Mutational variants of a nanobody designed against ribosomal protein bS20c

The target is small ribosomal subunit protein bS20c from Rhodymeniophycidae.

Target sequence: MSQISSTTKKKRITLRNRHRNKRYKLSIKVAIKRYLSSVQSSQNNEKISTICQKNLSLVYKRIDKAVKRKVMHQNTASRKKAKLAKIINYTSIN

Starting nanobody, numbered sequentially: QVQLVESGGGLVQVGGSLRLSCVVSGSISDFLLMGWYRQAPGKRREMVADIFVFGVTLYAGSVKGRFTISRDNAKKTSYLQMNNVKPEDTGVYYCRLVSKSDYWGQGTQVTVSS

All structures and binding outcomes here are computational predictions, and none comes from an assay.

The first variant changes Phe54 to Ile in the nanobody's CDR2, where the ring lies against target Lys80, Lys83 and Leu84. It shows reduced predicted binding, and the starting design remains the parent sequence. Ile54 keeps target Lys83 and Leu84 and meets Ile32, but loses Lys80, while binder Lys100 loses a backbone hydrogen bond to target Tyr90. The shorter side chain probably covers less of this patch.

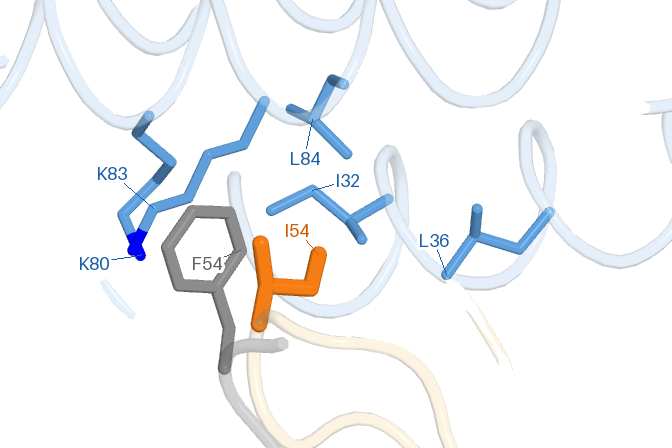
Phe54 to Ile near target Lys80, Lys83 and Leu84, with the old side chain gray, the new one orange and target residues blue. Dashes in these pictures mark polar contacts in a single prediction; the discussion ignores those that don't recur across predictions.

Leu33 to Val in CDR1 is paired with Phe52 to Tyr in CDR2. Leu33 has no stable target contact, while Phe52 touches target Leu36 and Ile87. The variant is predicted to leave the nanobody better able to bind, and becomes the parent sequence. Val33 reaches target Ile87, and Tyr52 retains the ring's contacts. Hydrogen bonds from binder Arg96 and Asp102 appear as those from Asp50 and Lys100 disappear. Closer nonpolar packing may contribute, but neither mutation can be credited alone.

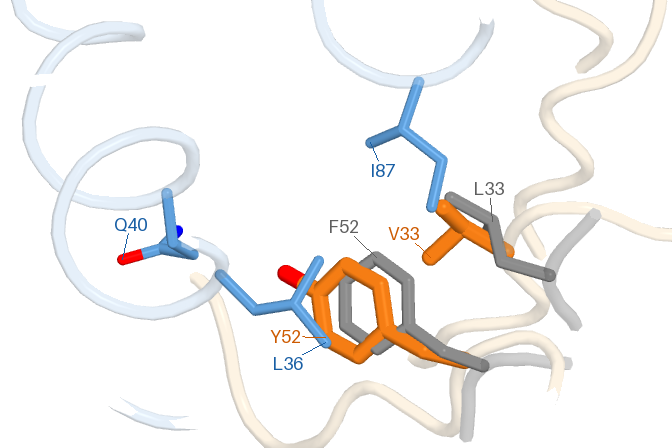
Leu33 to Val and Phe52 to Tyr, with target Leu36, Gln40 and Ile87.

Leu32 to Glu replaces a CDR1 side chain that touches target Lys83, Lys86, Ile87 and Tyr90. Against the parent sequence, its predicted binding is judged worse. Glu32 keeps only Ile87 and Tyr90, forming no salt bridge with either lysine. Lysine has a long hydrocarbon stem, and this position seems better suited to covering those stems than to pairing with their charges.

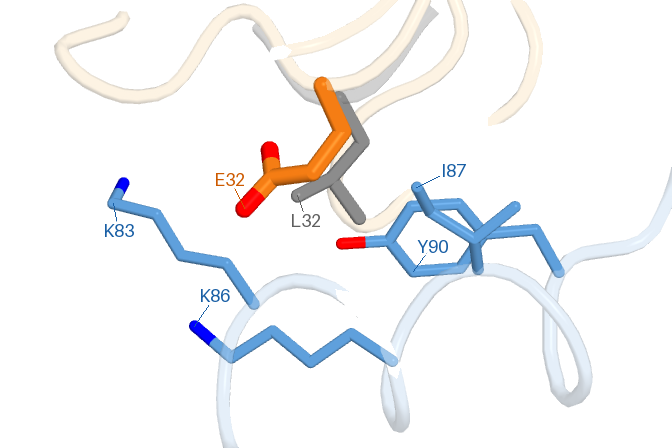
Leu32 to Glu, with target Lys83, Lys86, Ile87 and Tyr90.

Leu58 to Phe alters a CDR2 residue resting against target Lys33 and Leu36. This variant is a stronger predicted binder and becomes the parent sequence. Phe58 lies across target Leu36, Ser37 and Gln40, and binder Asp50 and Tyr52 both gain hydrogen bonds to Gln40. The broad ring plausibly fits this helix face well enough to offset the lost contacts with target Lys33 and Gln43.

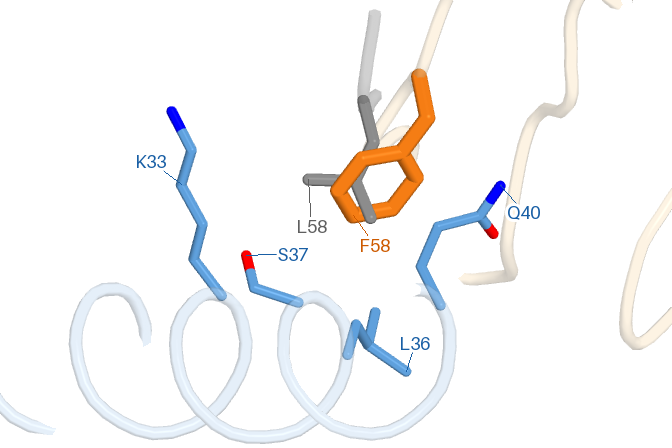
Leu58 to Phe, with target Lys33, Leu36, Ser37 and Gln40.

Phe58 to Glu exchanges that ring, which covers target Leu36, Ser37 and Gln40, for a carboxylate. The variant shows greatly reduced predicted binding and is not retained. The complex cannot be modelled reliably, so no new contacts can be assigned. Placing a charge against target Leu36 is probably costly.

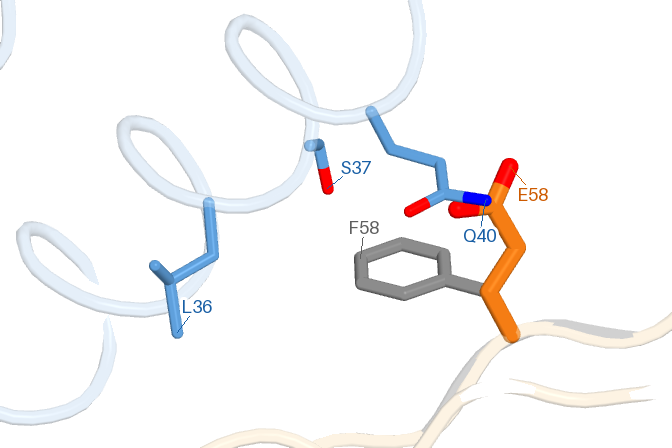
Phe58 to Glu, laid onto the parent pose, with target Leu36, Ser37 and Gln40.

Asp50 to Trp changes a CDR2 residue that hydrogen-bonds to target Gln40. The mutation is expected to leave the nanobody less able to bind, and the parent sequence stands. Trp50 touches target Gln40 and Thr91 without that bond, and binder Tyr52 stops packing against Gln40. The bulky indole may crowd its neighbour.

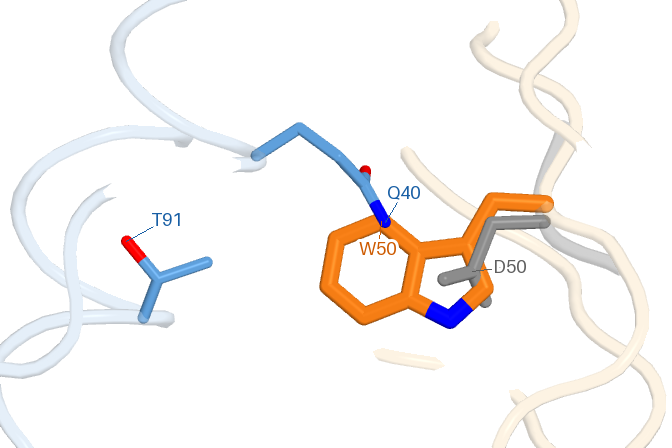
Asp50 to Trp, with target Gln40 and Thr91.

Val98 to Phe enlarges a CDR3 residue that touches target Tyr90. Its predicted binding is judged better, and the variant becomes the parent sequence. The nanobody shifts, with Phe98 against target Asn89 and Tyr90. Binder Val33 and framework Tyr37 now engage Tyr90, the latter through a hydrogen bond, while Leu32 and Lys100 release it. The added ring probably helps enclose this target tyrosine.

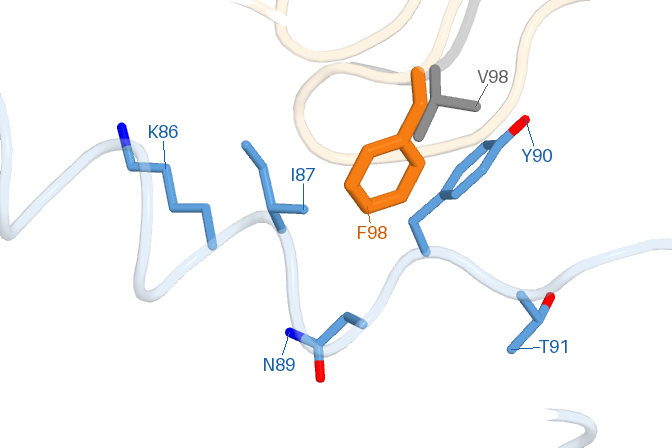
Val98 to Phe, with target Lys86, Ile87, Asn89, Tyr90 and Thr91.

Tyr52 to His is combined with Phe98 to Ile. Tyr52 touches target Leu36, Gln40, Ile87 and Tyr90 and hydrogen-bonds to Gln40, while Phe98 touches Asn89 and Tyr90. The variant is a much weaker predicted binder than the parent sequence. In a shifted pose, His52 keeps only target Leu36 and Ile98 just grazes Thr91. The enclosure around target Tyr90 appears to open, although the two mutations' effects cannot be separated.

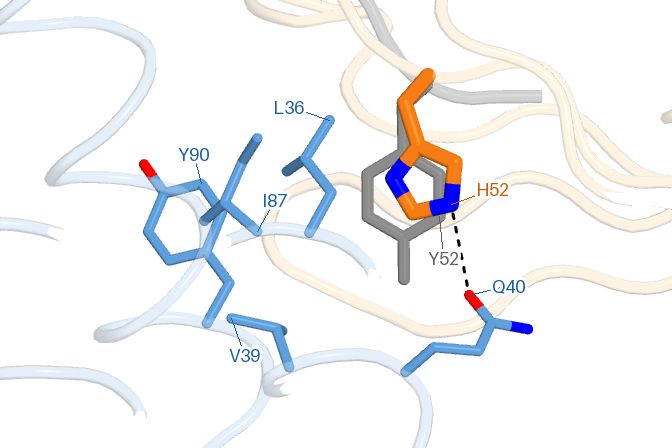
Tyr52 to His, with target Leu36, Gln40, Ile87 and Tyr90.

Val33 to Thr puts a hydroxyl in place of a methyl on a side chain touching target Tyr90. The variant shows sharply reduced predicted binding and is set aside. Thr33 makes no lasting target contact. Because the two residues have nearly the same shape, added polarity is the likely cause.

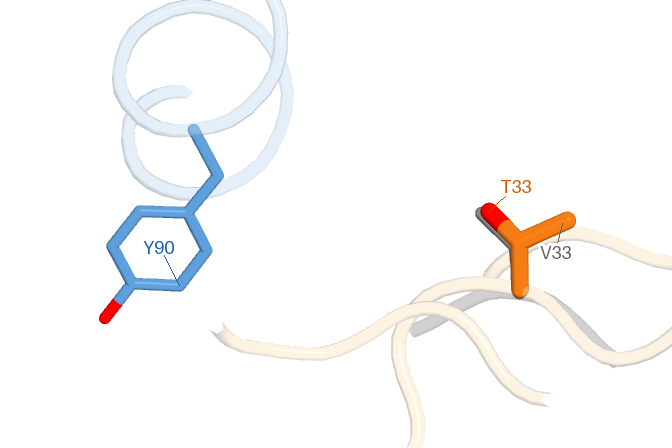
Val33 to Thr, with target Tyr90.

Arg96 to Tyr replaces a CDR3 residue that lies against target Tyr90 and Ile93 and hydrogen-bonds to Tyr90 and the Thr91 backbone. It is predicted to leave the nanobody far less able to bind than the parent sequence. The pose changes, and Tyr96 instead hydrogen-bonds to target Lys33. A rigid ring presumably cannot reproduce arginine's reach and multiple hydrogen-bond donors along this loop.

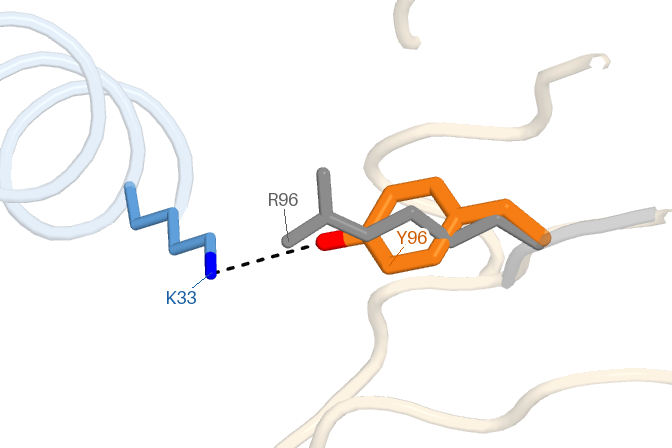
Arg96 to Tyr beside target Lys33, with the parent nanobody laid onto the new pose.

Phe54 to Gly removes the side chain that now contacts target Ile32, Lys80, Lys83 and Leu84. Against the parent sequence, predicted binding is judged far worse. The nanobody docks differently, with Gly54 only brushing target Lys83 and Lys86. Together with the milder loss for isoleucine, this suggests that a large nonpolar group here anchors the pose.

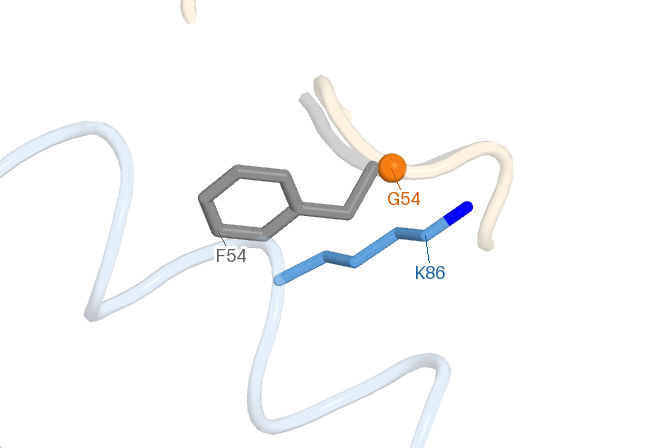
Phe54 to Gly beside target Lys86, with the parent nanobody laid onto the new pose.

Asp50 to Glu accompanies Tyr52 to Lys. Asp50 now touches and hydrogen-bonds to target Gln40 and Tyr90, while Tyr52 spans both, along with Leu36 and Ile87. The variant is a far weaker predicted binder and is not retained. No dependable pose emerges. Replacing a ring with a charge among nonpolar residues may be responsible, but Glu50 could also contribute.

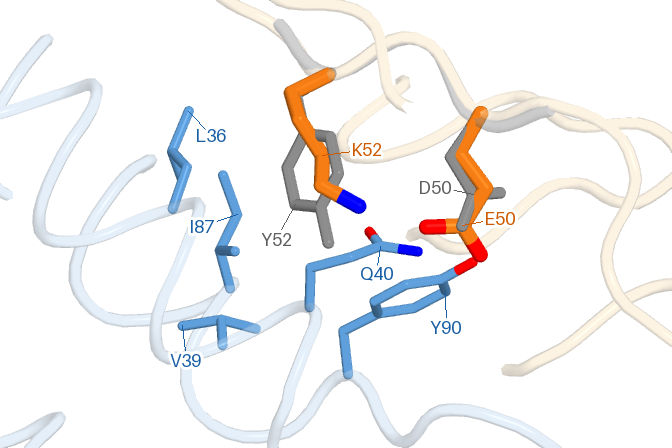
Asp50 to Glu and Tyr52 to Lys, laid onto the parent pose, with target Leu36, Gln40, Ile87 and Tyr90.

Val33 to Leu restores the original residue at a position now touching target Tyr90. The variant shows reduced predicted binding relative to the parent sequence. It adopts another pose, in which Leu33 makes only marginal contact with target Gln40. Taken with the threonine result, the site seems to need a side chain that is both compact and nonpolar.

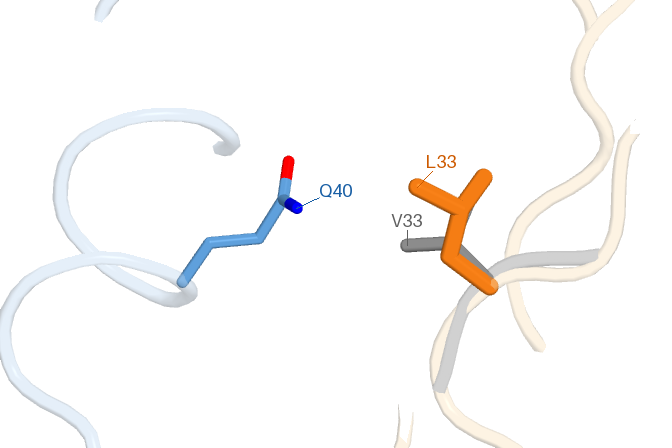
Val33 to Leu beside target Gln40, with the parent nanobody laid onto the new pose.

Tyr52 to Trp enlarges the ring that meets target Leu36, Gln40, Ile87 and Tyr90. The mutation is expected to leave the nanobody much less able to bind, and is discarded. The pose changes, placing Trp52 against target Cys52, Gln53, Leu56 and Ile88. The original site probably cannot accommodate the indole, which also lacks the hydroxyl available to target Gln40.

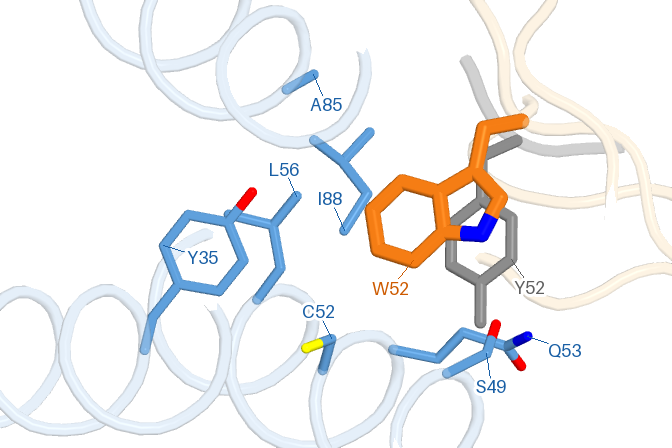
Tyr52 to Trp near target Cys52, Gln53, Leu56 and Ile88, with the parent nanobody laid onto the new pose.

Tyr52 to Arg is paired with Val53 to Leu. Tyr52 bridges target Leu36, Gln40, Ile87 and Tyr90, whereas Val53 only skims Leu36, Lys83 and Ile87. Predicted binding is judged far worse than for the parent sequence. The model finds no convincing arrangement of the complex. As with lysine, a positive charge at position 52 may be unsuitable, though Leu53 is not tested alone.

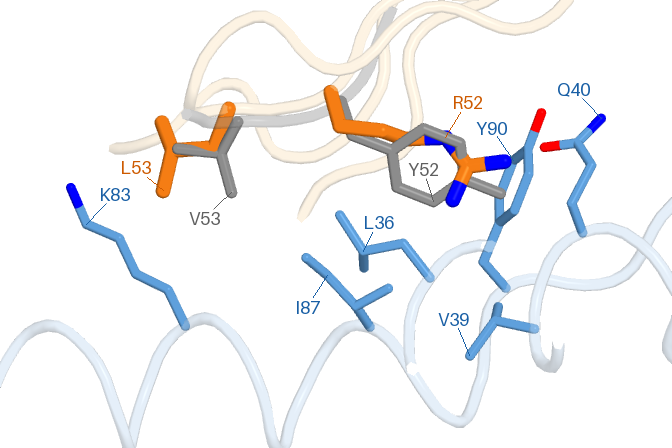
Tyr52 to Arg and Val53 to Leu, laid onto the parent pose, with target Leu36, Gln40, Lys83, Ile87 and Tyr90.

Asp50 to Val replaces the carboxylate that hydrogen-bonds to target Gln40 and Tyr90. In predicted binding the variant is about level with the parent sequence, which is kept. Val50 forms neither bond and touches both residues only lightly. Those bonds therefore appear to contribute little overall, and the earlier loss with tryptophan more likely reflects bulk.

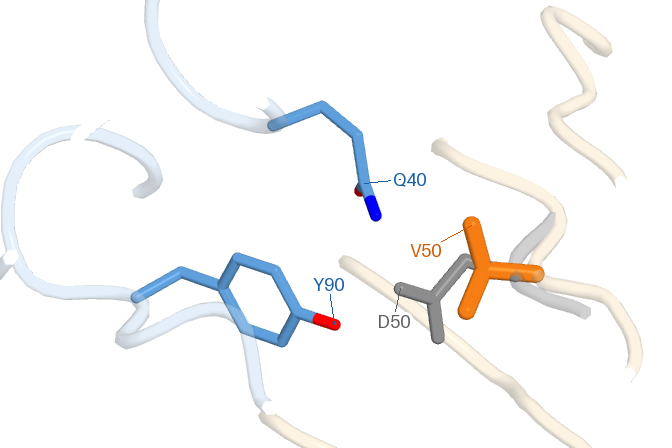
Asp50 to Val, with target Gln40 and Tyr90.

The best design carries Leu33 to Val, Phe52 to Tyr, Leu58 to Phe and Val98 to Phe. It is predicted to bind far better than the starting nanobody, with a confidently modelled interface.

Final sequence: QVQLVESGGGLVQVGGSLRLSCVVSGSISDFLVMGWYRQAPGKRREMVADIYVFGVTFYAGSVKGRFTISRDNAKKTSYLQMNNVKPEDTGVYYCRLFSKSDYWGQGTQVTVSS

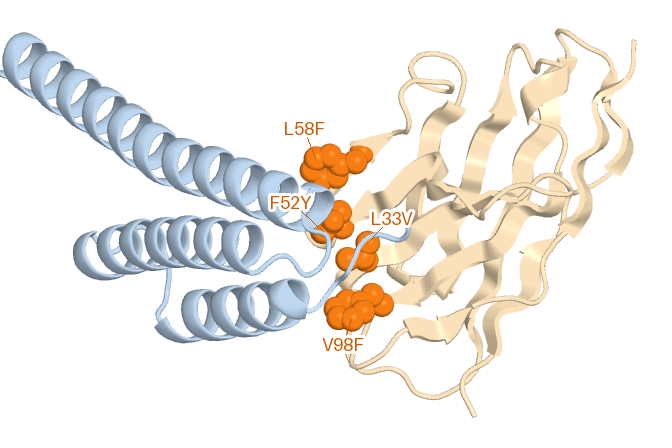
The final complex, with the target pale blue, the nanobody pale orange and side chains that differ from the start as orange spheres.

The predictions favor a binder that covers the target's helical surface and surrounds Tyr90 in the adjoining loop. On the helices, they favor binder Phe54 against target Ile32, Lys80, Lys83 and Leu84, Phe58 across Leu36, Ser37 and Gln40, and Tyr52 bridging Leu36, Gln40 and Ile87. Nonpolar binder Leu32 suits the target's Lys83 and Lys86, with binder Asp30 supplying a salt bridge to Lys86. Around target Tyr90, they favor compact Val33, aromatic Phe98 and hydrogen bonds from Arg96 and Tyr37, while position 50 accepts either aspartate or valine. They disfavor acidic residues at binder positions 32 and 58, tryptophan at 50 or 52, a polar or larger residue at 33, a smaller one at 54 and tyrosine at 96. Positive charge at 52 also looks unfavorable, although it appears only alongside other mutations.